# Side-chain chemistry at the interface between a minibinder and a bacterial 2'-5' RNA ligase family protein

The site considered here, on a bacterial 2'-5' RNA ligase family protein, mixes nonpolar side chains with charged groups and exposed backbone. A binder must cover the former while compensating the latter for any water it displaces. Structures and outcomes alike are computed, so each verdict reflects a predicted interface and no measured affinity.

Target sequence: MKPKNITVLVMPVSVFPALQAFREAEMIKPTRILGPHVSILGPLAPGDVTESVIARLAEAVRPHRPICAVLPQFCVFPDVPVLYLSVYPVAPFEALREVALRVISDHQPTFEAPVFHLSLGLGFELRELPELMCRAHSQLDSLLPLETTLGELLLADRIDGVWHVRETFPLGQ

Starting binder, 68 residues: MTLKEEIKKFLKENPLTEEEAEELIVDFLEFPGFPGDLESPFEKFLYEMVKKYPWEDIKKGIFEYLKQ

Computed backbone of the complex, before any changes:
Amino acid sequence: MKPKNITVLVMPVSVFPALQAFREAEMIKPTRILGPHVSILGPLAPGDVTESVIARLAEAVRPHRPICAVLPQFCVFPDVPVLYLSVYPVAPFEALREVALRVISDHQPTFEAPVFHLSLGLGFELRELPELMCRAHSQLDSLLPLETTLGELLLADRIDGVWHVRETFPLGQ
Amino acid sequence: MTLKEEIKKFLKENPLTEEEAEELIVDFLEFPGFPGDLESPFEKFLYEMVKKYPWEDIKKGIFEYLKQ
């Protein structure tokens, strides 16, 4: 059975090859993942993002400046087996998410505050977490606090298990 | 209601194969910070279940049910 088709809006973090190498080792299906990124919105059905939505999204994100982000520390979600880097400041990411929600129009405003993050590993057993943290510190600690400028939003589709970038929206114009 | 009873009720109403459940679990774990964005009934079910039960017990119970 092929995985369902989905669409996401993400900001890529592609300047740090060690992040992707670590993610390829620690994510469940490494051959089918996007490169390192911070999610803004998704998963969505691909048909929910039409050409008119894309045009409106491009216009709506244009006044937003690139985000000067810091990813300072390893974190684990309390209820699910996901290791991640936290992301700060939160407000610019929230602003982009709010723009995306307004443009796509079908999303309800009654969601919990999002946790913006960069995933490093998922699907591990809880007993494996101490060793996973040791590998994370050994391989990545010298990069932290990770400082990067995120200057684009990507619309990406996973179709039949394969990711494709449908559109790129540069910020800071 | 017990964990096994909740899983049985959900999966009788929303049948899945083991392969489908595995794929949806990967998707669920890829979007942990945005629970309001989940669209599938199974991912929404998982989101509610992790509030009540440890993840490993939920996963074990699902696959025990699906293998019978």
């Amino acid at each position: 059975m092929k995985p369902k088709n989905i669409t996401v809006l993400v900001m890529p973090v592609s300047v740090f090859p060690a992040l992707q190498a670590f993610r390829e080792a620690e994510m469940i299906k490494p051959t089918r993942i996007l490169g390192p990124h911070v999610s803004i919105l998704g998963p969505l059905a691909p048909g929910d993002v039409t050409e008119s939505v894309i045009a409106r999204l491009a216009e709506a994100v244009r006044p937003h400046r690139p985000i000067c982000a810091v990813l300072p520390q390893f974190c684990v979600f309390p209820d699910v087996p996901v290791l991640y880097l936290s992301v700060y400041p939160v407000a610019p990411f929230e602003a982009l998410r709010e723009v995306a929600l307004r443009v796509i129009s079908d999303h309800q405003p009654t969601f919990e505050a999002p946790v913006f993050h960069l995933s490093l590993g998922l699907g591990f057993e809880l007993r494996e977490l101490p060793e996973l943290m040791c590998r994370a510190h050994s391989q990545l600690d010298s990069l932290l606090p990770l400082e990067t400028t995120l200057g684009e939003l990507l619309l990406a589709d996973r179709i039949d298990g394969v990711w494709h970038v449908r559109e790129t929206f540069p910020l800071g114009q | 209601m017990t964990l096994k009873e909740e899983i049985k009720k959900f999966l009788k109403e929303n049948p899945l194969t083991e392969e489908e459940a595995e794929e949806l679990i990967v998707d669920f774990l890829e979007f942990p910070g945005f629970p309001g964005d989940l669209e599938s009934p199974f991912e929404k079910f998982l989101y509610e279940m992790v509030k009540k039960y440890p993840w490993e017990d939920i996963k074990k119970g699902i696959f025990e049910y699906l293998k019978q």

The binder presents its second helix, the following loop, and parts of its third and fourth helices. Each trial alters the working design, the best one so far.

## Trial 1: aspartate in place of Phe31, glutamate in place of Phe34

Phe31, in the second helix, rests on target Ile6, Val8, Gly42 and Pro43; loop residue Phe34 meets target Ser39, Ile40, Arg97, Pro114 and Phe116. The variant is predicted to bind far more weakly. The binder shifts and both positions lose nearly all contact, probably because carboxylates are costly to bury where rings once sat.

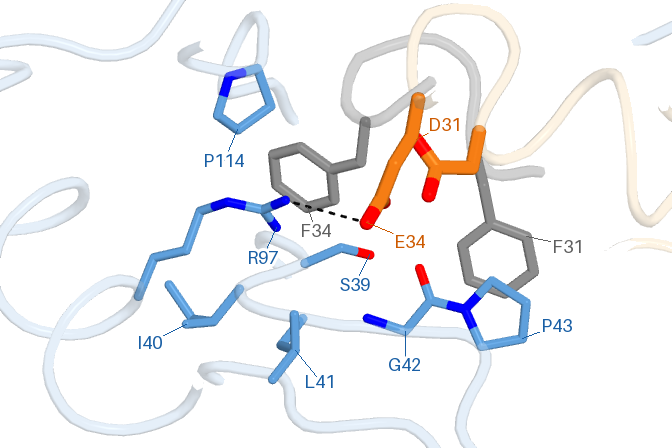
Aspartate and glutamate (orange) replace Phe31 and Phe34 (gray) near target Ile40, Pro43 and Arg97 (blue). Dashes in these pictures mark polar contacts in a single prediction; the description keeps to bonds found in a majority of the models.

## Trial 2: leucine in place of Phe34, phenylalanine in place of Glu56

Phe34 adjoins target Phe116, while Glu56, in the fourth helix, hydrogen-bonds to the backbone of target Leu126 near acidic Glu125. The modelled interface deteriorates sharply. No reliable placement emerges, so contacts cannot explain the loss.

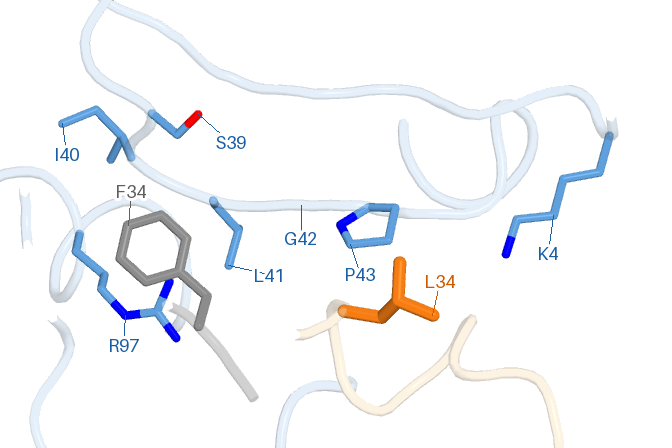
Leucine replaces Phe34, overlaid on the earlier pose, near target Ser39, Ile40 and Arg97.

## Trial 3: proline in place of Glu20, lysine in place of Tyr47

Glu20, in the second helix, touches target Met1; Tyr47, in the third, hydrogen-bonds to target Glu112. This pair comes out behind in the prediction. Pro20 keeps its contact but may strain the helix, and Lys47 forfeits the hydrogen bond.

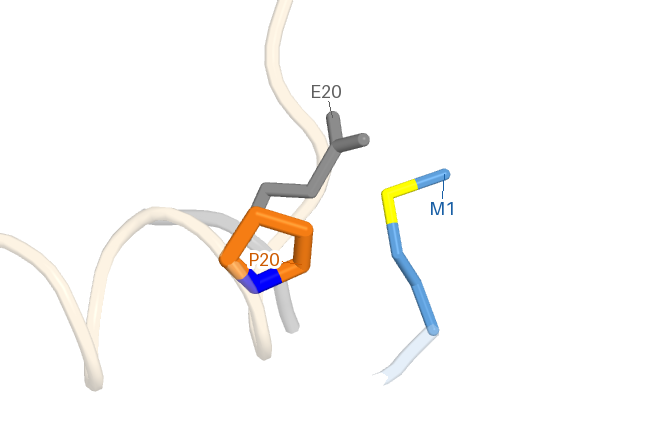
Proline replaces Glu20 beside target Met1.

## Trial 4: aspartates in place of Ser40 and Glu56

Loop residue Ser40 grazes target Lys4, and Glu56 bonds to target Leu126. Predicted binding is essentially unchanged. Asp40 and Asp56 form salt bridges with target Lys4 and Arg127 respectively, perhaps offset by packing lost at binder Val26 and Phe31.

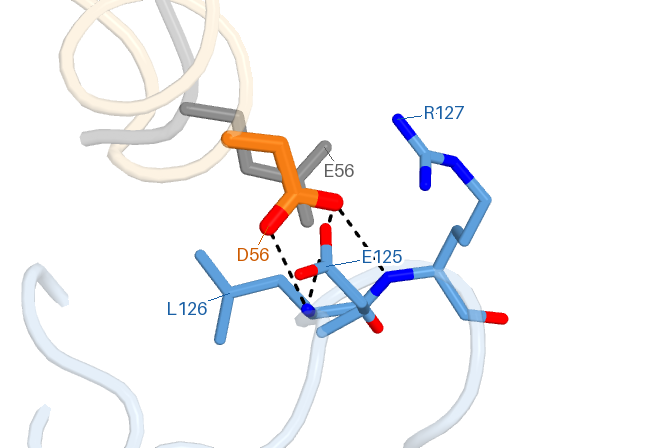
Aspartate replaces Glu56 near target Glu125, Leu126 and Arg127.

## Trial 5: aspartate in place of Glu23, tyrosine in place of Leu24, leucine in place of Phe31

Along the second helix, Glu23 meets target Pro3 and Lys29, Leu24 meets target Lys4, and Phe31 covers target Ile6 and Val8. A weaker binder is expected. Asp23 keeps only its salt bridge, Tyr24 makes little contact, and Leu31 retains only target Pro43, suggesting that too much packing is lost.

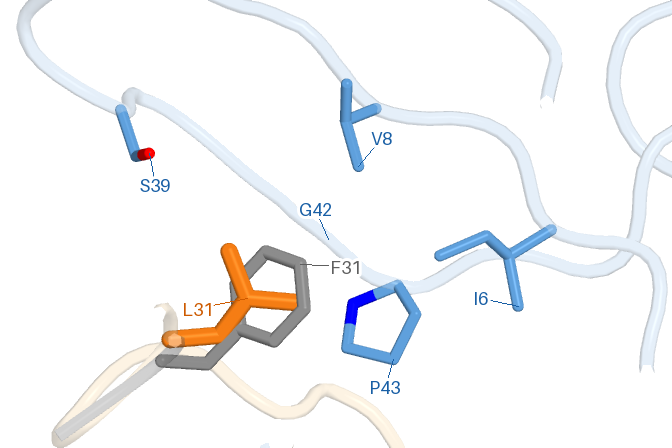
Leucine replaces Phe31 near target Ile6, Val8 and Pro43.

## Trial 6: tryptophan in place of Leu29, phenylalanine in place of Pro32, isoleucine in place of Gly33

Helical Leu29 lies against target Val80, Pro81, Val82 and Leu122. In the loop, Pro32 touches target Phe77, Val82 and His117, and Gly33 shares a backbone hydrogen bond with target Val115. The combination is predicted to be severely damaging. The binder moves, Ile33 takes over the proline's contacts, and Trp29 leaves target Val82, consistent with crowding.

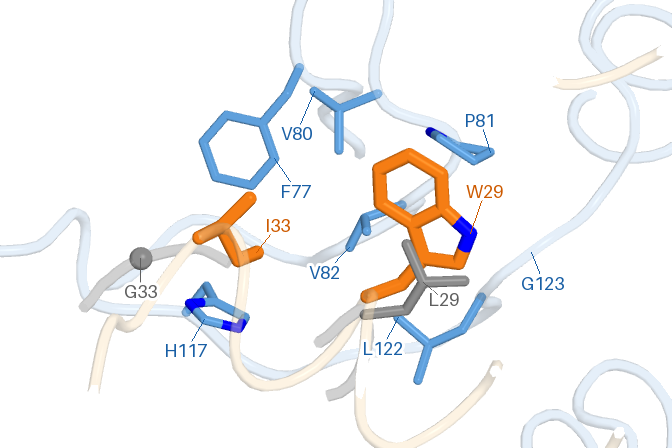
Tryptophan and isoleucine replace Leu29 and Gly33 near target Phe77, Val82 and Leu122.

## Trial 7: aspartate in place of Gly33, phenylalanine in place of Asp37

Gly33 bonds to target Val115; loop residue Asp37 engages target Arg97 and the Gly42 backbone. The prediction is about level. In a shifted pose, Asp33 inherits the arginine salt bridge and Phe37 finds target Leu41, Leu44, Leu101 and Phe111, which may compensate for contacts lost at binder Pro32.

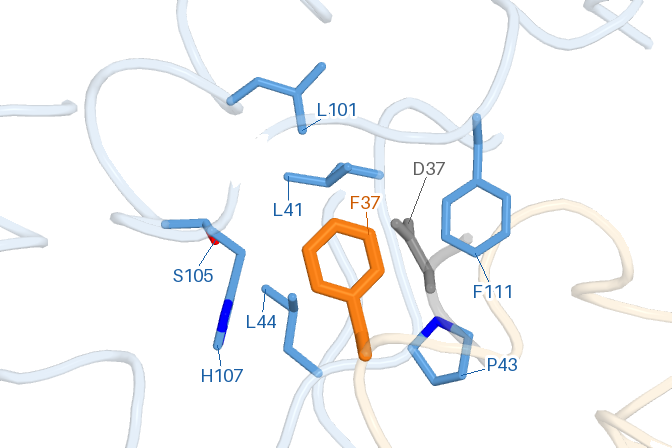
Phenylalanine replaces Asp37 near target Leu41, Leu44 and Phe111, with the old binder overlaid on the new pose.

## Trial 8: tyrosines in place of Glu19 and Asp27

In the second helix, Glu19 bonds to the backbone of target Met1 and Asp27 pairs with target Arg158. The modelled interface deteriorates. Tyr19 disengages, while Tyr27 reaches target Lys4 and Ile6 and binder Glu30 takes up the arginine, apparently an inadequate exchange.

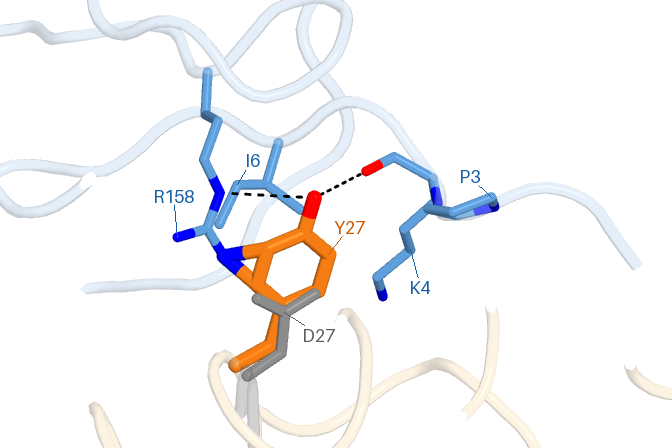
Tyrosine replaces Asp27 near target Lys4, Ile6 and Arg158.

## Trial 9: glutamine in place of Leu38, aspartate in place of Ser40

In the loop, Leu38 has no lasting partner and Ser40 only brushes target Lys4. The variant is predicted to bind more tightly and becomes the working design. Gln38 settles on target Pro43 and Asp40 pairs with the lysine. That salt bridge brought no net gain in trial 4, so its value may depend on the accompanying substitution.

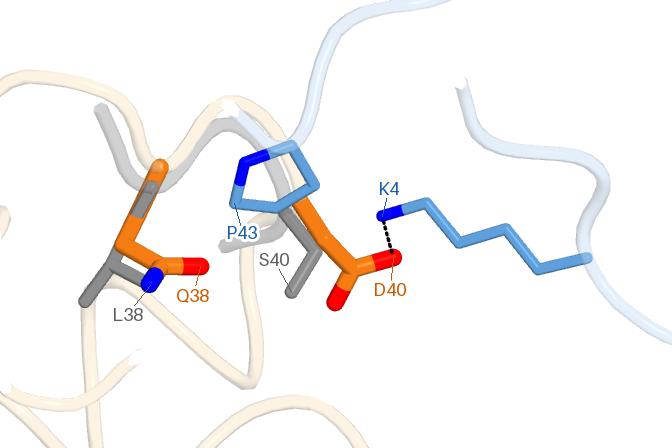
Glutamine and aspartate replace Leu38 and Ser40 near target Pro43 and Lys4.

## Trial 10: lysine in place of Glu20, tyrosine in place of Pro32

Glu20 contacts target Met1, and Pro32 contacts target Phe77, Val82 and His117. The pair comes out ahead in the prediction and is carried forward. Lys20 makes scant contact, whereas Tyr32 lies against target Phe77 and Val80. A ring plausibly suits that nonpolar surface, though its contribution is not isolated.

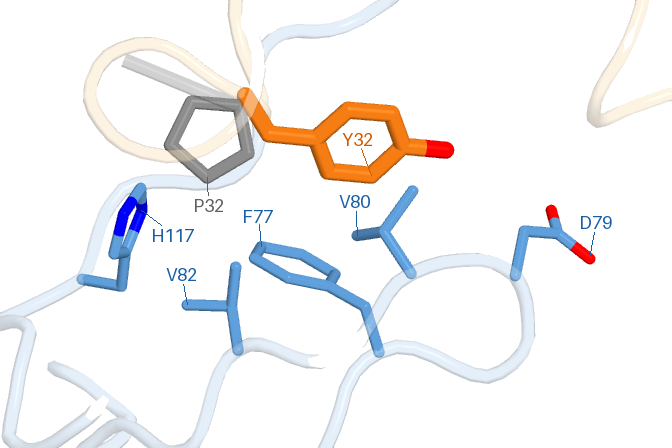
Tyrosine replaces Pro32 near target Phe77, Asp79 and Val80.

## Trial 11: leucine in place of Glu23, isoleucine in place of Glu30

Glu23 now touches target Met1, and Glu30, on the same helix, skims target Leu122 and Arg158. Both substitutions together are predicted to be tolerated, without gain, and are not kept. Leu23 covers the target's first three residues and Ile30 meets target Leu122, packing that may be too superficial to matter.

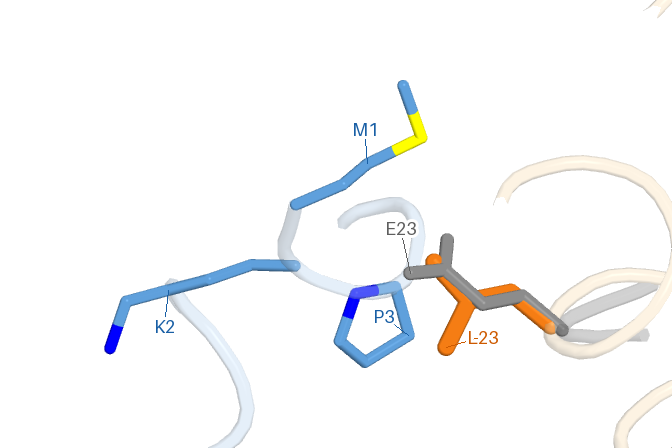
Leucine replaces Glu23 beside target Met1, Lys2 and Pro3.

## Trial 12: isoleucine in place of Glu19, glutamine in place of Leu29, glutamate in place of Asp37

Glu19 bonds to target Met1, Leu29 covers the patch around target Val82, and Asp37 holds target Gly42 and Arg97. Predicted binding is weaker. Ile19 disengages, Gln29 trades packing for a backbone hydrogen bond to target Pro81, and Glu37 abandons both partners for target His107. Any of these losses could contribute.

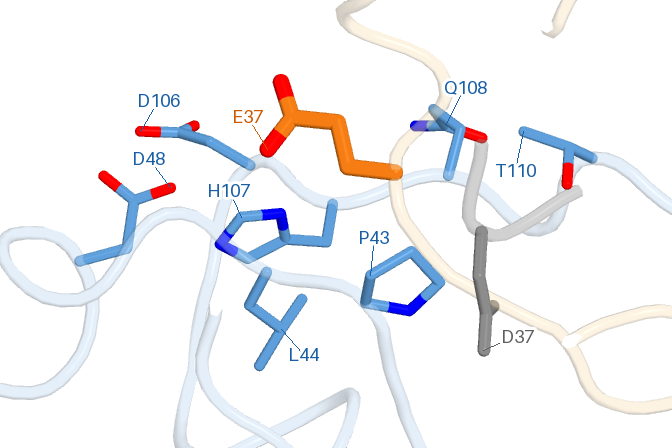
Glutamate replaces Asp37 near target Pro43 and His107.

## Trial 13: phenylalanine in place of Leu29, tyrosine in place of Asp37, asparagine in place of Trp55

Leu29 and fourth-helix Trp55 both touch target Pro81, while Asp37 pairs with target Arg97. The variant is expected to be a much weaker binder. Its placement is too uncertain to identify a cause.

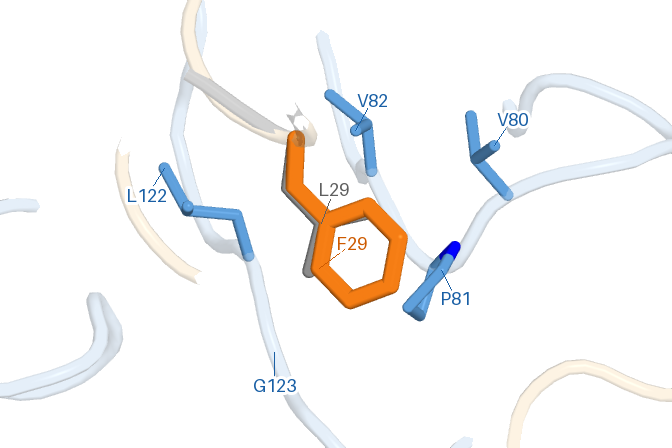
Phenylalanine replaces Leu29 near target Val80, Pro81 and Leu122.

## Trial 14: lysine in place of Phe31, tyrosine in place of Asp37

Phe31 covers target Ile6, Val8 and Pro43; Asp37 engages target Gly42 and Arg97. The pair falls far behind in the prediction. Lys31 retains only the proline, and Tyr37 meets target Pro43 and Phe111. Losing nonpolar cover and polar bonds together is the likely cost.

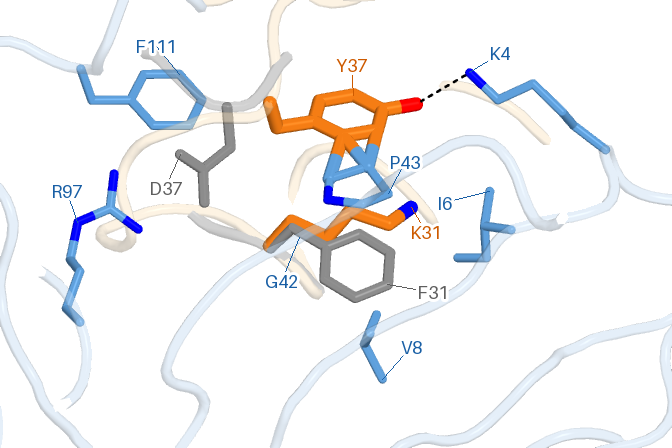
Lysine and tyrosine replace Phe31 and Asp37 near target Ile6, Pro43 and Phe111.

## Trial 15: glutamate in place of Lys20, phenylalanine in place of Leu29, lysine in place of Glu48

Lys20 grazes target Met1, Leu29 occupies the patch around target Val82, and third-helix Glu48 has no stable partner. The set is predicted to be advantageous and enters the working design. Glu20 regains its packing, Phe29 additionally reaches target Ile28 and Gly123, and binder Lys51 pairs with target Asp79, although Lys48 itself stays unengaged. The gain may be shared among these changes.

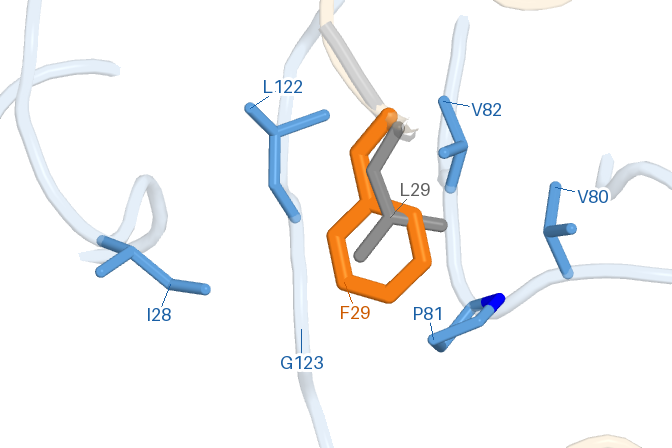
Phenylalanine replaces Leu29 near target Ile28, Val82 and Gly123.

## Trial 16: leucine in place of Gly33, asparagine in place of Gln38, valine in place of Lys51

Gly33 bonds to target Val115, Gln38 now only brushes target Pro43, and Lys51 pairs with target Asp79. The modelled interface deteriorates greatly. Leu33 meets target Phe77, Val115 and His117, and Asn38 rests on the proline, but losing the backbone bond and salt bridge probably outweighs this packing.

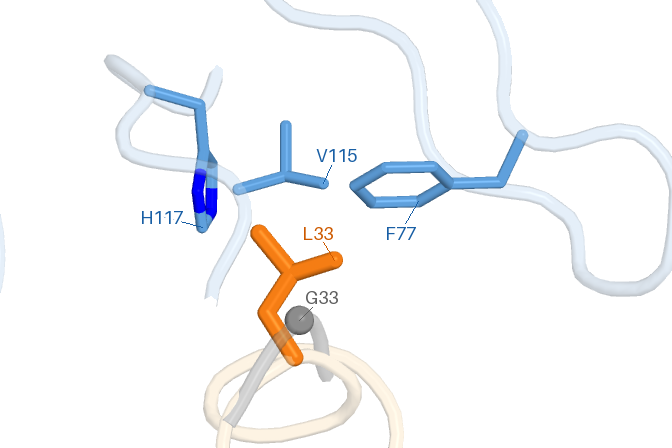
Leucine replaces Gly33 near target Phe77, Val115 and His117.

## Trial 17: leucine in place of Phe29, lysine in place of Glu39, glycine in place of Glu43

Phe29 spans the nonpolar patch out to target Ile28; Glu39 in the loop and Glu43 in the third helix lack lasting contacts. Predicted binding hardly changes, and the working design stands. Leu29 gives up target Ile28 and Gly123, Lys39 grazes target His107, and Gly43 stays free, suggesting that the ring's extra reach is dispensable.

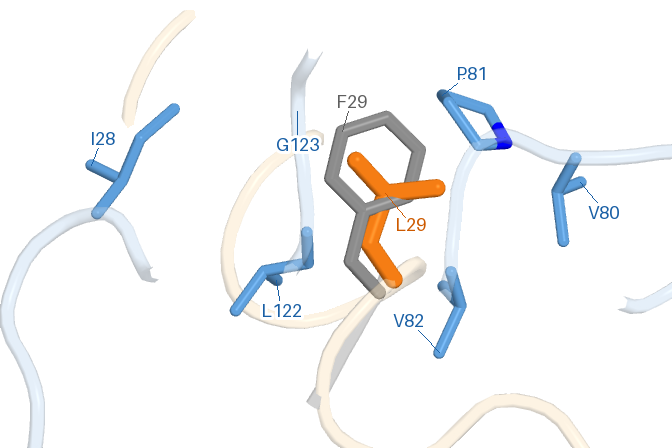
Leucine replaces Phe29 near target Ile28, Val82 and Leu122.

## Trial 18: glutamine in place of Gly33, alanine in place of Glu56

Gly33 and Glu56 bond to the backbones of target Val115 and Leu126 respectively. The variant is predicted to bind more weakly. Gln33 still bonds to the valine and adds packing, but Ala56 disengages and binder Pro35 leaves target Glu112. Either the lost bond or a disturbed loop could be responsible.

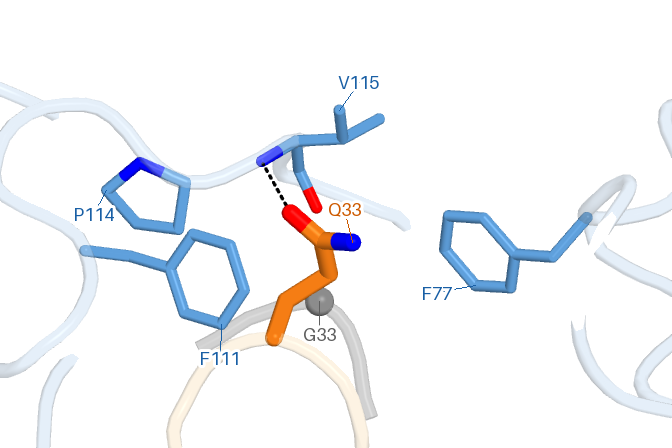
Glutamine replaces Gly33 near target Phe77, Pro114 and Val115.

## What the target asks of a binder

The best design overall comes from trial 15. It carries Phe29, Tyr32, Gln38, Asp40 and Lys48, has a confidently modelled interface, and is expected to be a far stronger binder than the starting design.

Final sequence: MTLKEEIKKFLKENPLTEEEAEELIVDFFEFYGFPGDQEDPFEKFLYKMVKKYPWEDIKKGIFEYLKQ

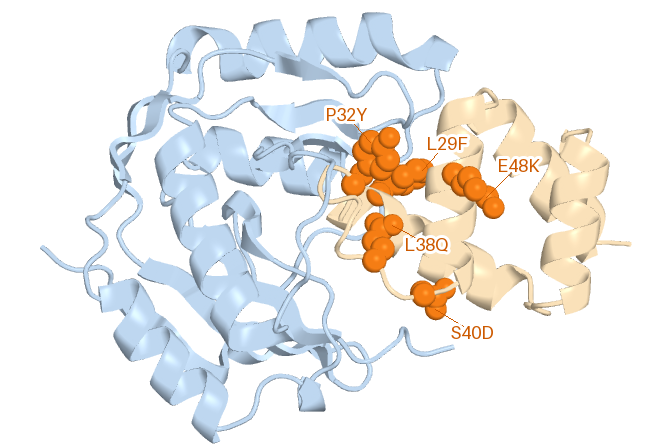
The final complex shows the target in pale blue, the binder in pale orange and the substituted side chains as orange spheres.

The predictions favor a nonpolar core where the binder's second helix meets the loop: Phe31 over target Ile6 and Val8, Phe34 against target Ile40, Pro114 and Phe116, and leucine or phenylalanine at position 29 beside target Val82 and Leu122. Tyr32 extends this core to target Phe77 and, in the final model, hydrogen-bonds to target Asp79.

Around the core they favor complementary charges, with binder Asp27, Asp37, Asp40 and Lys51 facing target Arg158, Arg97, Lys4 and Asp79 respectively, and hydrogen bonds to the target backbone from Glu19, Gly33 and Glu56. Position 37 gives up aspartate without predicted loss only when Asp33 supplies the salt bridge.

They disfavor charged or aliphatic replacements for Phe31 and Phe34, and bulky side chains at position 33, while extra peripheral packing offers little. Because every trial combines substitutions, these preferences remain inferences from recurring patterns.